# Substitutions in a minibinder against Sgf29

The starting design is a 68-residue minibinder that sets three strands and parts of two helices against a loop-rich face of its target, the C-terminal domain of the SAGA complex subunit Sgf29 from Schizosaccharomyces pombe.

Target sequence: NTVTFTPGMSVAFKLPYTRHNEGGDWIQCIIIKVTGEGAKQRFEVQDPEPDDDGNAGQIYKTTANHLIQIPAKGTPLPPISPKTNVLARYPETTTFYRAEVIRTLPDGSCKLRFEGEEEVGKETVVERHLVLEYNG

Starting binder: MRIRITNRYAKDPEGDPYPVFAVFVYDENGKLVRIIYINRNILDLIFPGLSPIQKHKRVREYIEELLK

In silico complex, binder last:
Amino acid sequence: NTVTFTPGMSVAFKLPYTRHNEGGDWIQCIIIKVTGEGAKQRFEVQDPEPDDDGNAGQIYKTTANHLIQIPAKGTPLPPISPKTNVLARYPETTTFYRAEVIRTLPDGSCKLRFEGEEEVGKETVVERHLVLEYNG
Amino acid sequence: MRIRITNRYAKDPEGDPYPVFAVFVYDENGKLVRIIYINRNILDLIFPGLSPIQKHKRVREYIEELLK
Repeated sequence: NTVTFTPGMSVAFKLPYTRHNEGGDWIQCIIIKVTGEGAKQRFEVQDPEPDDDGNAGQIYKTTANHLIQIPAKGTPLPPISPKTNVLARYPETTTFYRAEVIRTLPDGSCKLRFEGEEEVGKETVVERHLVLEYNG
Repeated sequence: MRIRITNRYAKDPEGDPYPVFAVFVYDENGKLVRIIYINRNILDLIFPGLSPIQKHKRVREYIEELLK
């Protein structure tokens, strides 16, 4: 995958580990700065929501392997085959979780089964641009 | 009112990070009017064994009741 990350792009960003092993959450951020070239590129990403003091959202320095592009709404995207494992933004959050695609609906959205849902067999509809193909 | 939740790290008074759910509360016009942090380590003590999605649901229910 040869995604070119540029400032202004929305991404899912993998939070770093802490000493208590709580890292690995994928949260929505915006790229605000790109430095370096090729494999040496470094990125600054910002949580677009303010912190609890009302100050600007936290900025993280990271590398491409902790980023997945979130396509803009309306971007033409191919349907994802049933049974494919994906990362998808959970409703009413900005956090991406693992899910399995059940099928593509007529409007292009995905019907998914999120990992860890309390209700057995619960299916959730997520807009296609918020469903990210991920091999991890 | 609309509620959106994301995962973050907050800092304690000594500067050490701890995990939270950041709960953003928006009014009907989409203006952010309140931010509430819920300590996830404490939540894990109260509700052991819940998945991340199940924890989101508990927090959402709590905040919705609080804001009625």

On the binder's first strand, Ile5 pairs backbones with target Glu92 and Thr94, while Arg8 forms a salt bridge with target Asp47. The other strands cover the acidic target loop from Glu49 to Asp52. From the second helix, Ile53 nestles against target Tyr90, Tyr97 and Phe114.

All structures and binding outcomes here are computer predictions, not measurements. Substitutions are always in the binder, and each mutant is compared with the parent, the best design so far.

## Y37R

Does Y37R deserve priority? Not particularly; predicted binding is unchanged. Arginine keeps this third-strand position against target Asp52 and adds a salt bridge, to no evident benefit. The starting design remains the parent.

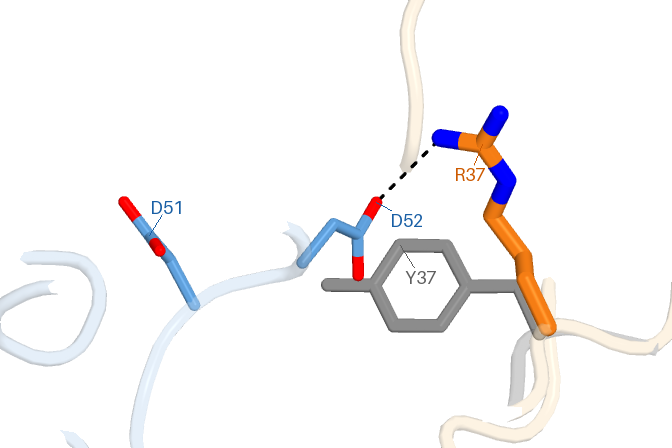
Y37R beside target Asp51 and Asp52, with the old side chain gray, the new one orange and target residues blue. Only one of the repeated predictions is pictured each time, with dashes for its possible hydrogen bonds; a bond that most other predictions lack is treated as absent in the text.

## F24Y

Can I order F24Y without risking binding? No, binding is expected to drop. On the second strand, tyrosine still touches target Glu49 and adds a hydrogen bond to the Pro50 backbone. However, binder Leu32 and Ile35 lose contact with that proline, which may outweigh the gain.

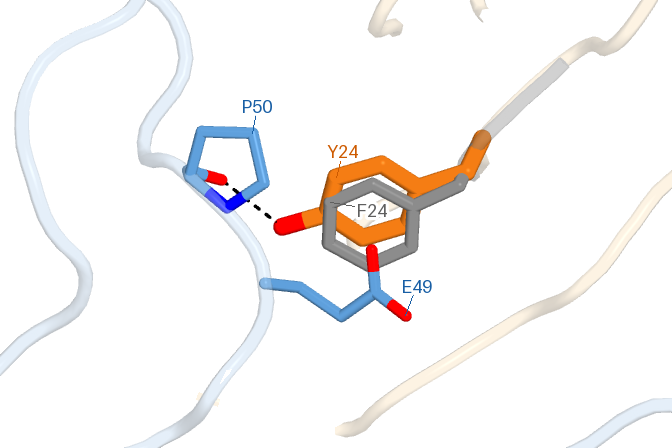
F24Y with target Glu49 and Pro50.

## T6V+R8E

Would T6V+R8E lose grip on the target? Yes, its modelled grip loosens. Val6 cannot make threonine's hydrogen bond to target Thr94. Glu8 gives up bonds to the target backbone at Glu49 and Pro50 and puts a negative charge beside Asp47, a plausible source of repulsion.

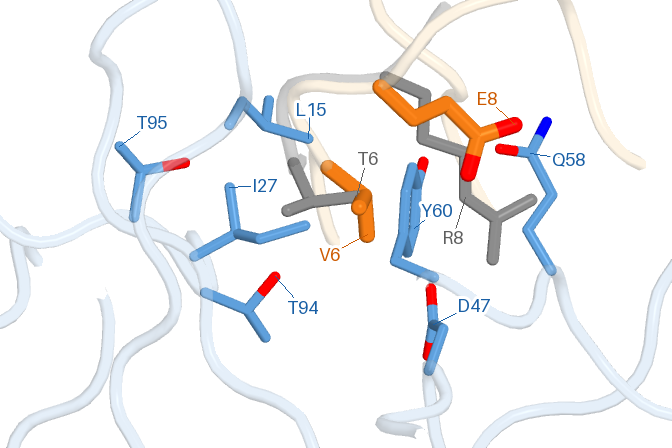
R8E and T6V near target Asp47, Tyr60 and Thr94.

## Y26K+I35H

Should I prioritize Y26K+I35H? No, computed binding falls. Lys26 trades a hydrogen bond for a salt bridge with target Glu49, while His35 leaves target Pro50 and bonds to the Asp52 backbone. Binder Arg4 and Arg8 lose contacts, so the pair may unsettle the first strand.

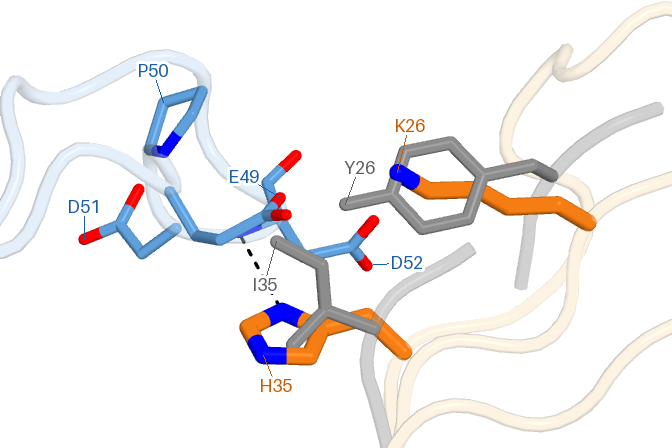
I35H and Y26K along target Glu49 to Asp52.

## T6V+F24Y+K57E+R60K

Is T6V+F24Y+K57E+R60K safe to order? Yes, predicted binding holds steady. Val6 exchanges the bond to target Thr94 for contact with Glu49, and Tyr24 again bonds to target Pro50. On the second helix, Glu57 hydrogen-bonds to target Tyr90, and Lys60 pairs with target Glu92. Something apparently offsets the cost of F24Y, but the parent stays.

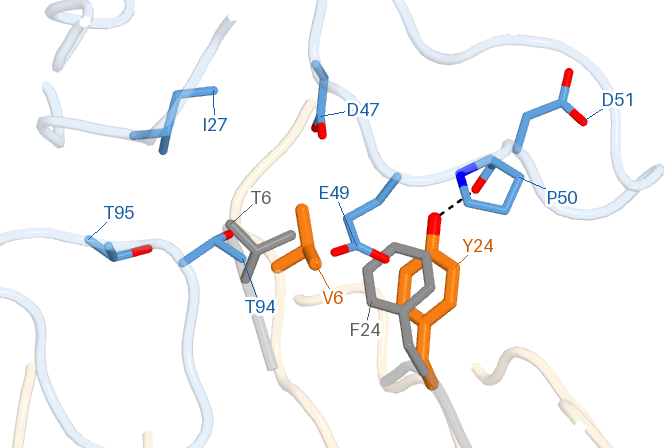
T6V and F24Y near target Glu49, Pro50 and Thr94.

## R4G+T6S+Q54H+R58N

If made, would R4G+T6S+Q54H+R58N hold less tightly? Yes, a looser hold is predicted. Ser6 keeps the bond to target Thr94, and His54 adds one to target Glu118. But Gly4 has no side chain to rest on target Thr93 and Thr94, and Asn58 loses the salt bridge to target Glu118. Either loss could matter.

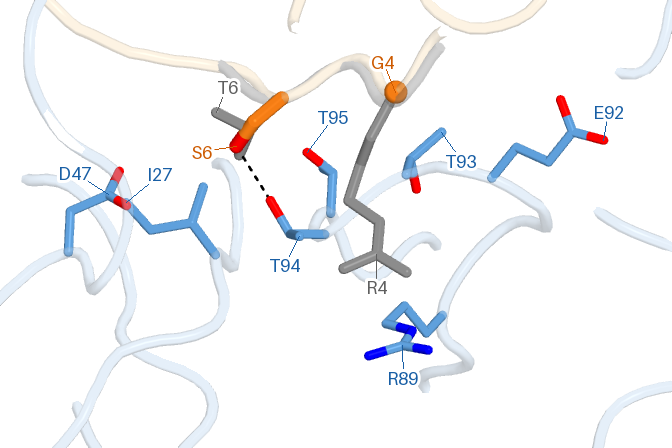
R4G and T6S near target Glu92, Thr93 and Thr94.

## R8N+R58H

Should R8N+R58H be among the first made? No, expected binding declines. Asn8 finds a hydrogen bond to target Tyr60, while His58 makes no lasting contact. Salt bridges to target Asp47 and Glu118 both vanish, probably a poor trade on this acidic surface.

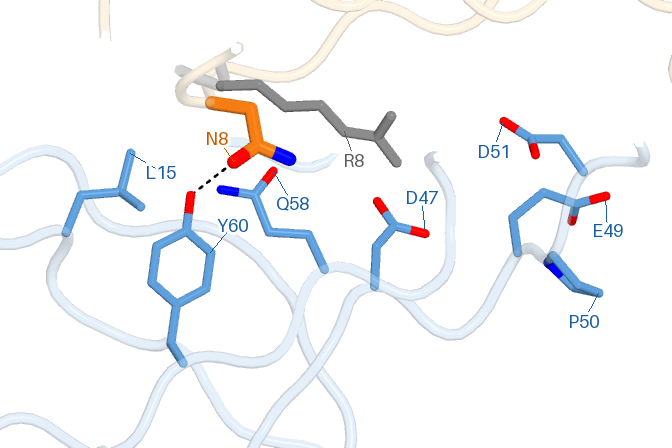
R8N with target Asp47, Glu49, Pro50 and Tyr60.

## R8V+Y37R

Can I order R8V+Y37R without worry? No, predicted binding drops sharply. The mutant cannot be placed reliably on the target, so its contacts are unknown. Since Y37R alone is neutral, the likely cause is Val8, which is short and has no charge to pair with target Asp47.

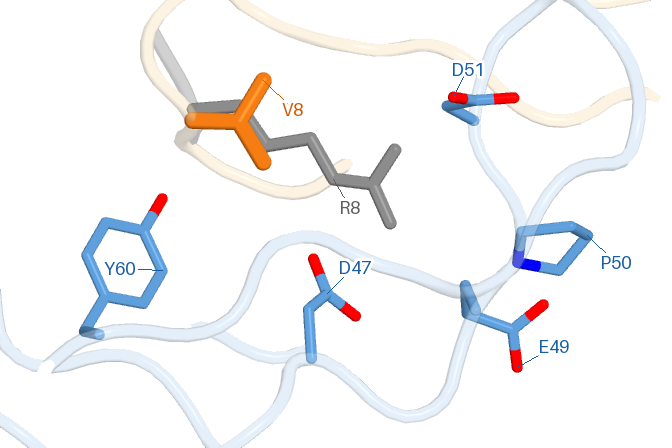
R8V with target Asp47, Glu49 and Pro50.

## R60W

Would R60W weaken the grip? No, the computed grip stays about the same. Tryptophan still lies against target Glu92 but loses arginine's hydrogen bond to its backbone, suggesting that this bond is dispensable.

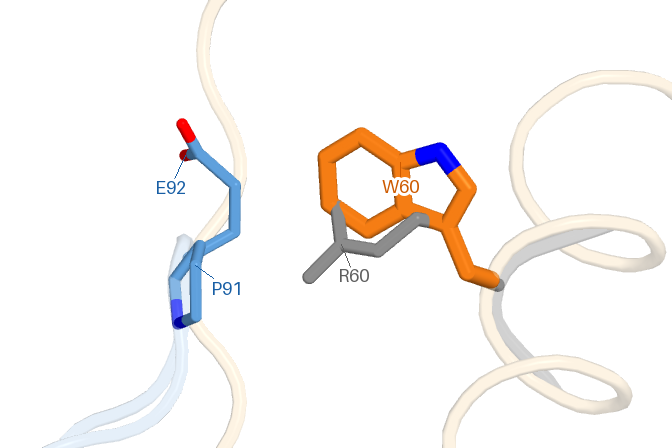
R60W beside target Pro91 and Glu92.

## I35V

Is I35V worth prioritizing? Yes, predicted binding rises, and this mutant becomes the parent. The smaller third-strand side chain shifts from target Pro50 and Asp52 to Asp51 and Asp52. It may seat the loop more comfortably, though the contacts offer no clear explanation.

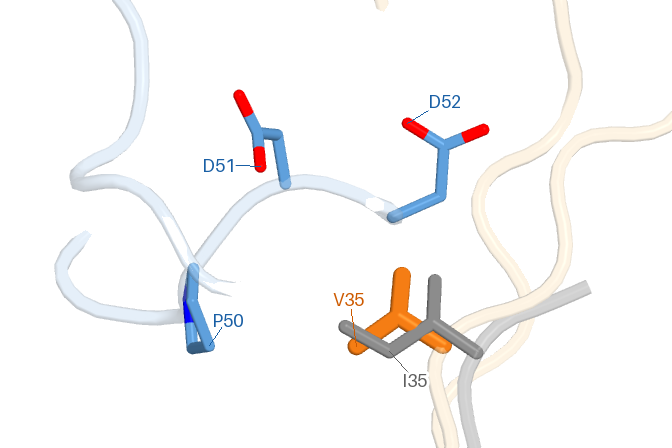
I35V against target Pro50, Asp51 and Asp52.

## H56K

Could I order H56K and keep binding? Yes, binding is expected to hold level. On the second helix, lysine preserves histidine's packing and hydrogen bond with target Tyr97, while swapping contact with Thr93 for a bond to Thr95. The exchange seems even and is not carried forward.

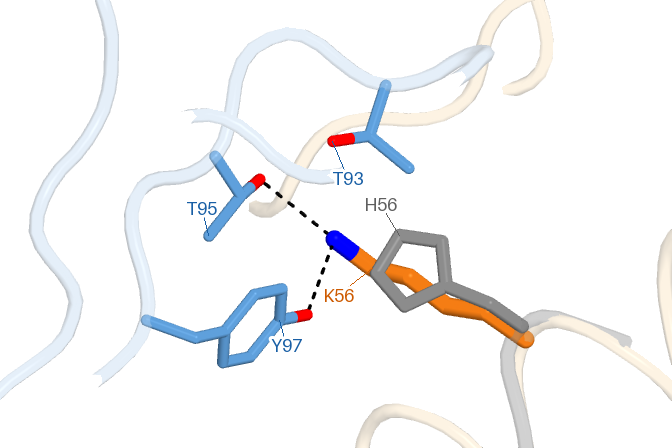
H56K among target Thr93, Thr95 and Tyr97.

## N7T

Would the N7T mutant lose its hold? No, its modelled hold matches the parent's. Threonine retains the first strand's hydrogen bond to target Asp25, which may be enough, and touches Leu15 while a backbone bond to Thr95 disappears. The parent keeps Asn7.

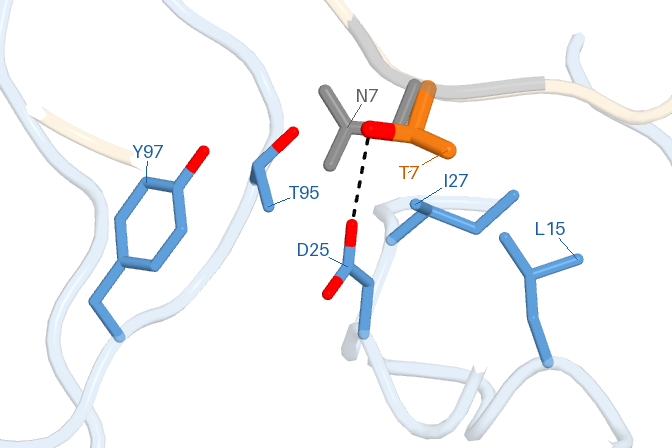
N7T near target Leu15, Asp25 and Thr95.

## R4T+T6S+N7Y+V35H

Should R4T+T6S+N7Y+V35H move up my list? No, computed binding falls steeply. Thr4 only grazes the target, and bulky Tyr7 lies against target Leu15, Asp25 and Ile27 without asparagine's hydrogen bonds. New bonds from Ser6 to target Glu49 and from His35 to the target Asp51 backbone apparently cannot compensate. No single substitution can be blamed.

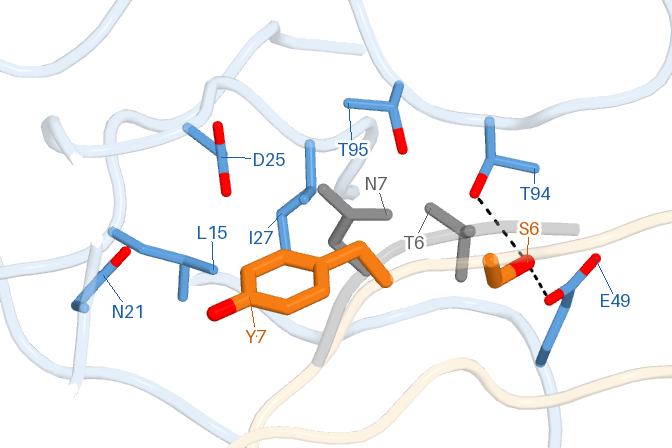
N7Y and T6S near target Leu15, Asp25, Glu49 and Thr94.

## F24V+Y26R

Can I order F24V+Y26R without sacrificing binding? Yes, binding is predicted to improve, and both substitutions enter the parent. Val24 touches target Pro50 as well as Glu49, and Arg26 replaces a hydrogen bond to target Glu49 with a salt bridge. The smaller residue may make room for its neighbor on the second strand. A bridge is no guarantee, since Y26K+I35H also forms one.

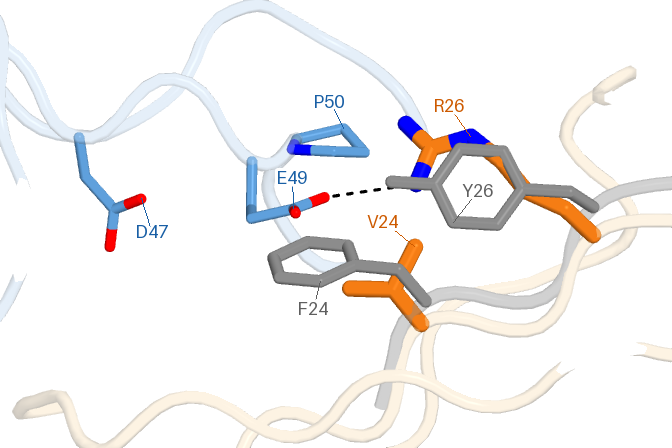
F24V and Y26R with target Asp47, Glu49 and Pro50.

## R4M+T6V+E14D+P52G

Would R4M+T6V+E14D+P52G loosen the grip? No, the modelled grip tightens, and all four are carried forward. Met4 lies along target Glu92, Thr93 and Thr94, giving up a salt bridge to Glu49 but removing a positive charge near target Arg89. Val6 loses the bond to target Thr94, Gly52 only brushes target Tyr97, and loop position 14 still has no steady contact. Relief of repulsion is a plausible explanation, but R4M is never tested alone.

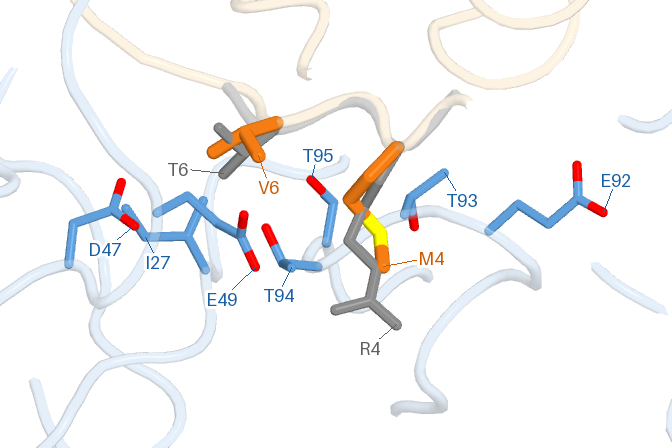
R4M and T6V near target Glu49, Glu92, Thr93 and Thr94.

## H56L

Does H56L merit priority? Yes, expected binding increases, making this the new parent. Leucine loses the hydrogen bond to target Tyr97 but contacts Tyr90 in addition to Thr93 and Tyr97. With lysine neutral here, this aromatic patch seems to reward nonpolar packing more than hydrogen bonding.

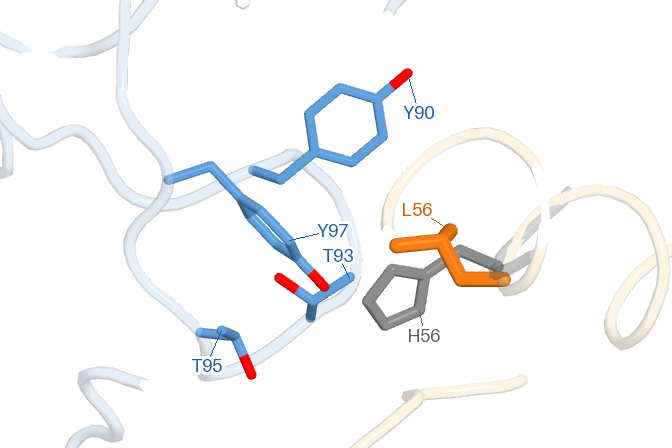
H56L among target Tyr90, Thr93 and Tyr97.

## K57V

Is K57V a safe order? Yes, computed binding holds steady. Valine scarcely reaches target Tyr90, losing lysine's hydrogen bond there and its salt bridge to target Glu117. It also removes a like charge near target Lys122, so the effects may cancel. The parent keeps Lys57.

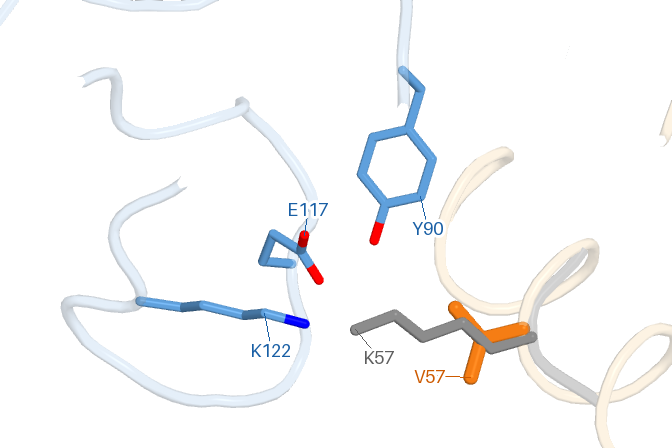
K57V with target Tyr90, Glu117 and Lys122.

## V6A

If V6A were made, would its grip slip? No, the predicted grip is much the same. Alanine gives up most of valine's contact with target Glu49, suggesting that this packing contributes little. The parent keeps Val6.

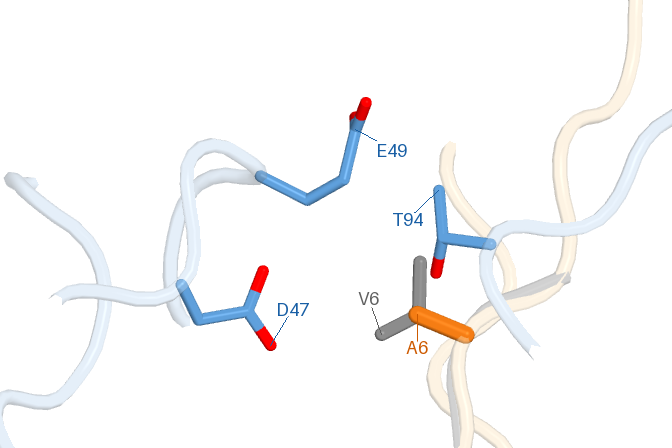
V6A near target Asp47, Glu49 and Thr94.

## What Sgf29 wants from a binder

The best design overall carries R4M+T6V+E14D+F24V+Y26R+I35V+P52G+H56L. It is predicted to bind far better than the start, with a confidently modelled interface.

Final binder: MRIMIVNRYAKDPDGDPYPVFAVVVRDENGKLVRVIYINRNILDLIFPGLSGIQKLKRVREYIEELLK

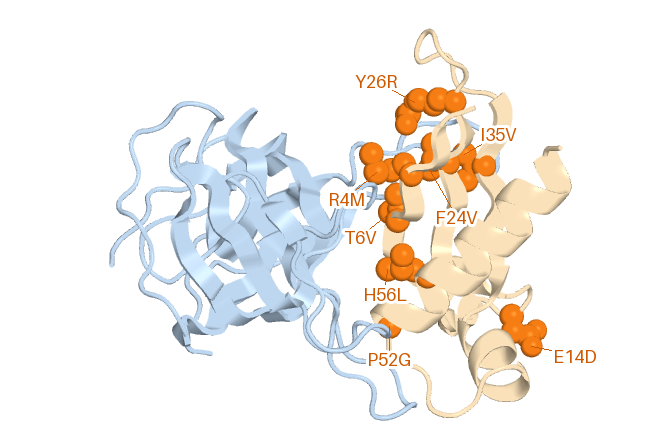
The final complex, with the target pale blue, the binder pale orange and side chains that differ from the start as orange spheres.

The predictions favor a first strand that pairs with the target backbone through Ile5 and presents Arg8 to target Asp47. Every mutant lacking that arginine fares worse, though each carries another substitution. Binder position 7 accepts a small hydrogen-bonding partner for target Asp25, and uncharged Met4 may suit the neighborhood of target Arg89.

Over the target's acidic loop, they favor compact Val35 and the combination of Val24 with Arg26. At the target's aromatic patch, they favor nonpolar Leu56 beside the unvaried Ile53, with binder Arg58 reaching target Glu118 nearby.

Binder positions 6, 37, 57 and 60 tolerate the single substitutions tried. The predictions argue against replacing Arg8 or introducing Tyr24 alone and, less certainly because the evidence comes from combined substitutions, against losing Arg58, shrinking position 4, or placing tyrosine at 7 or histidine at 35.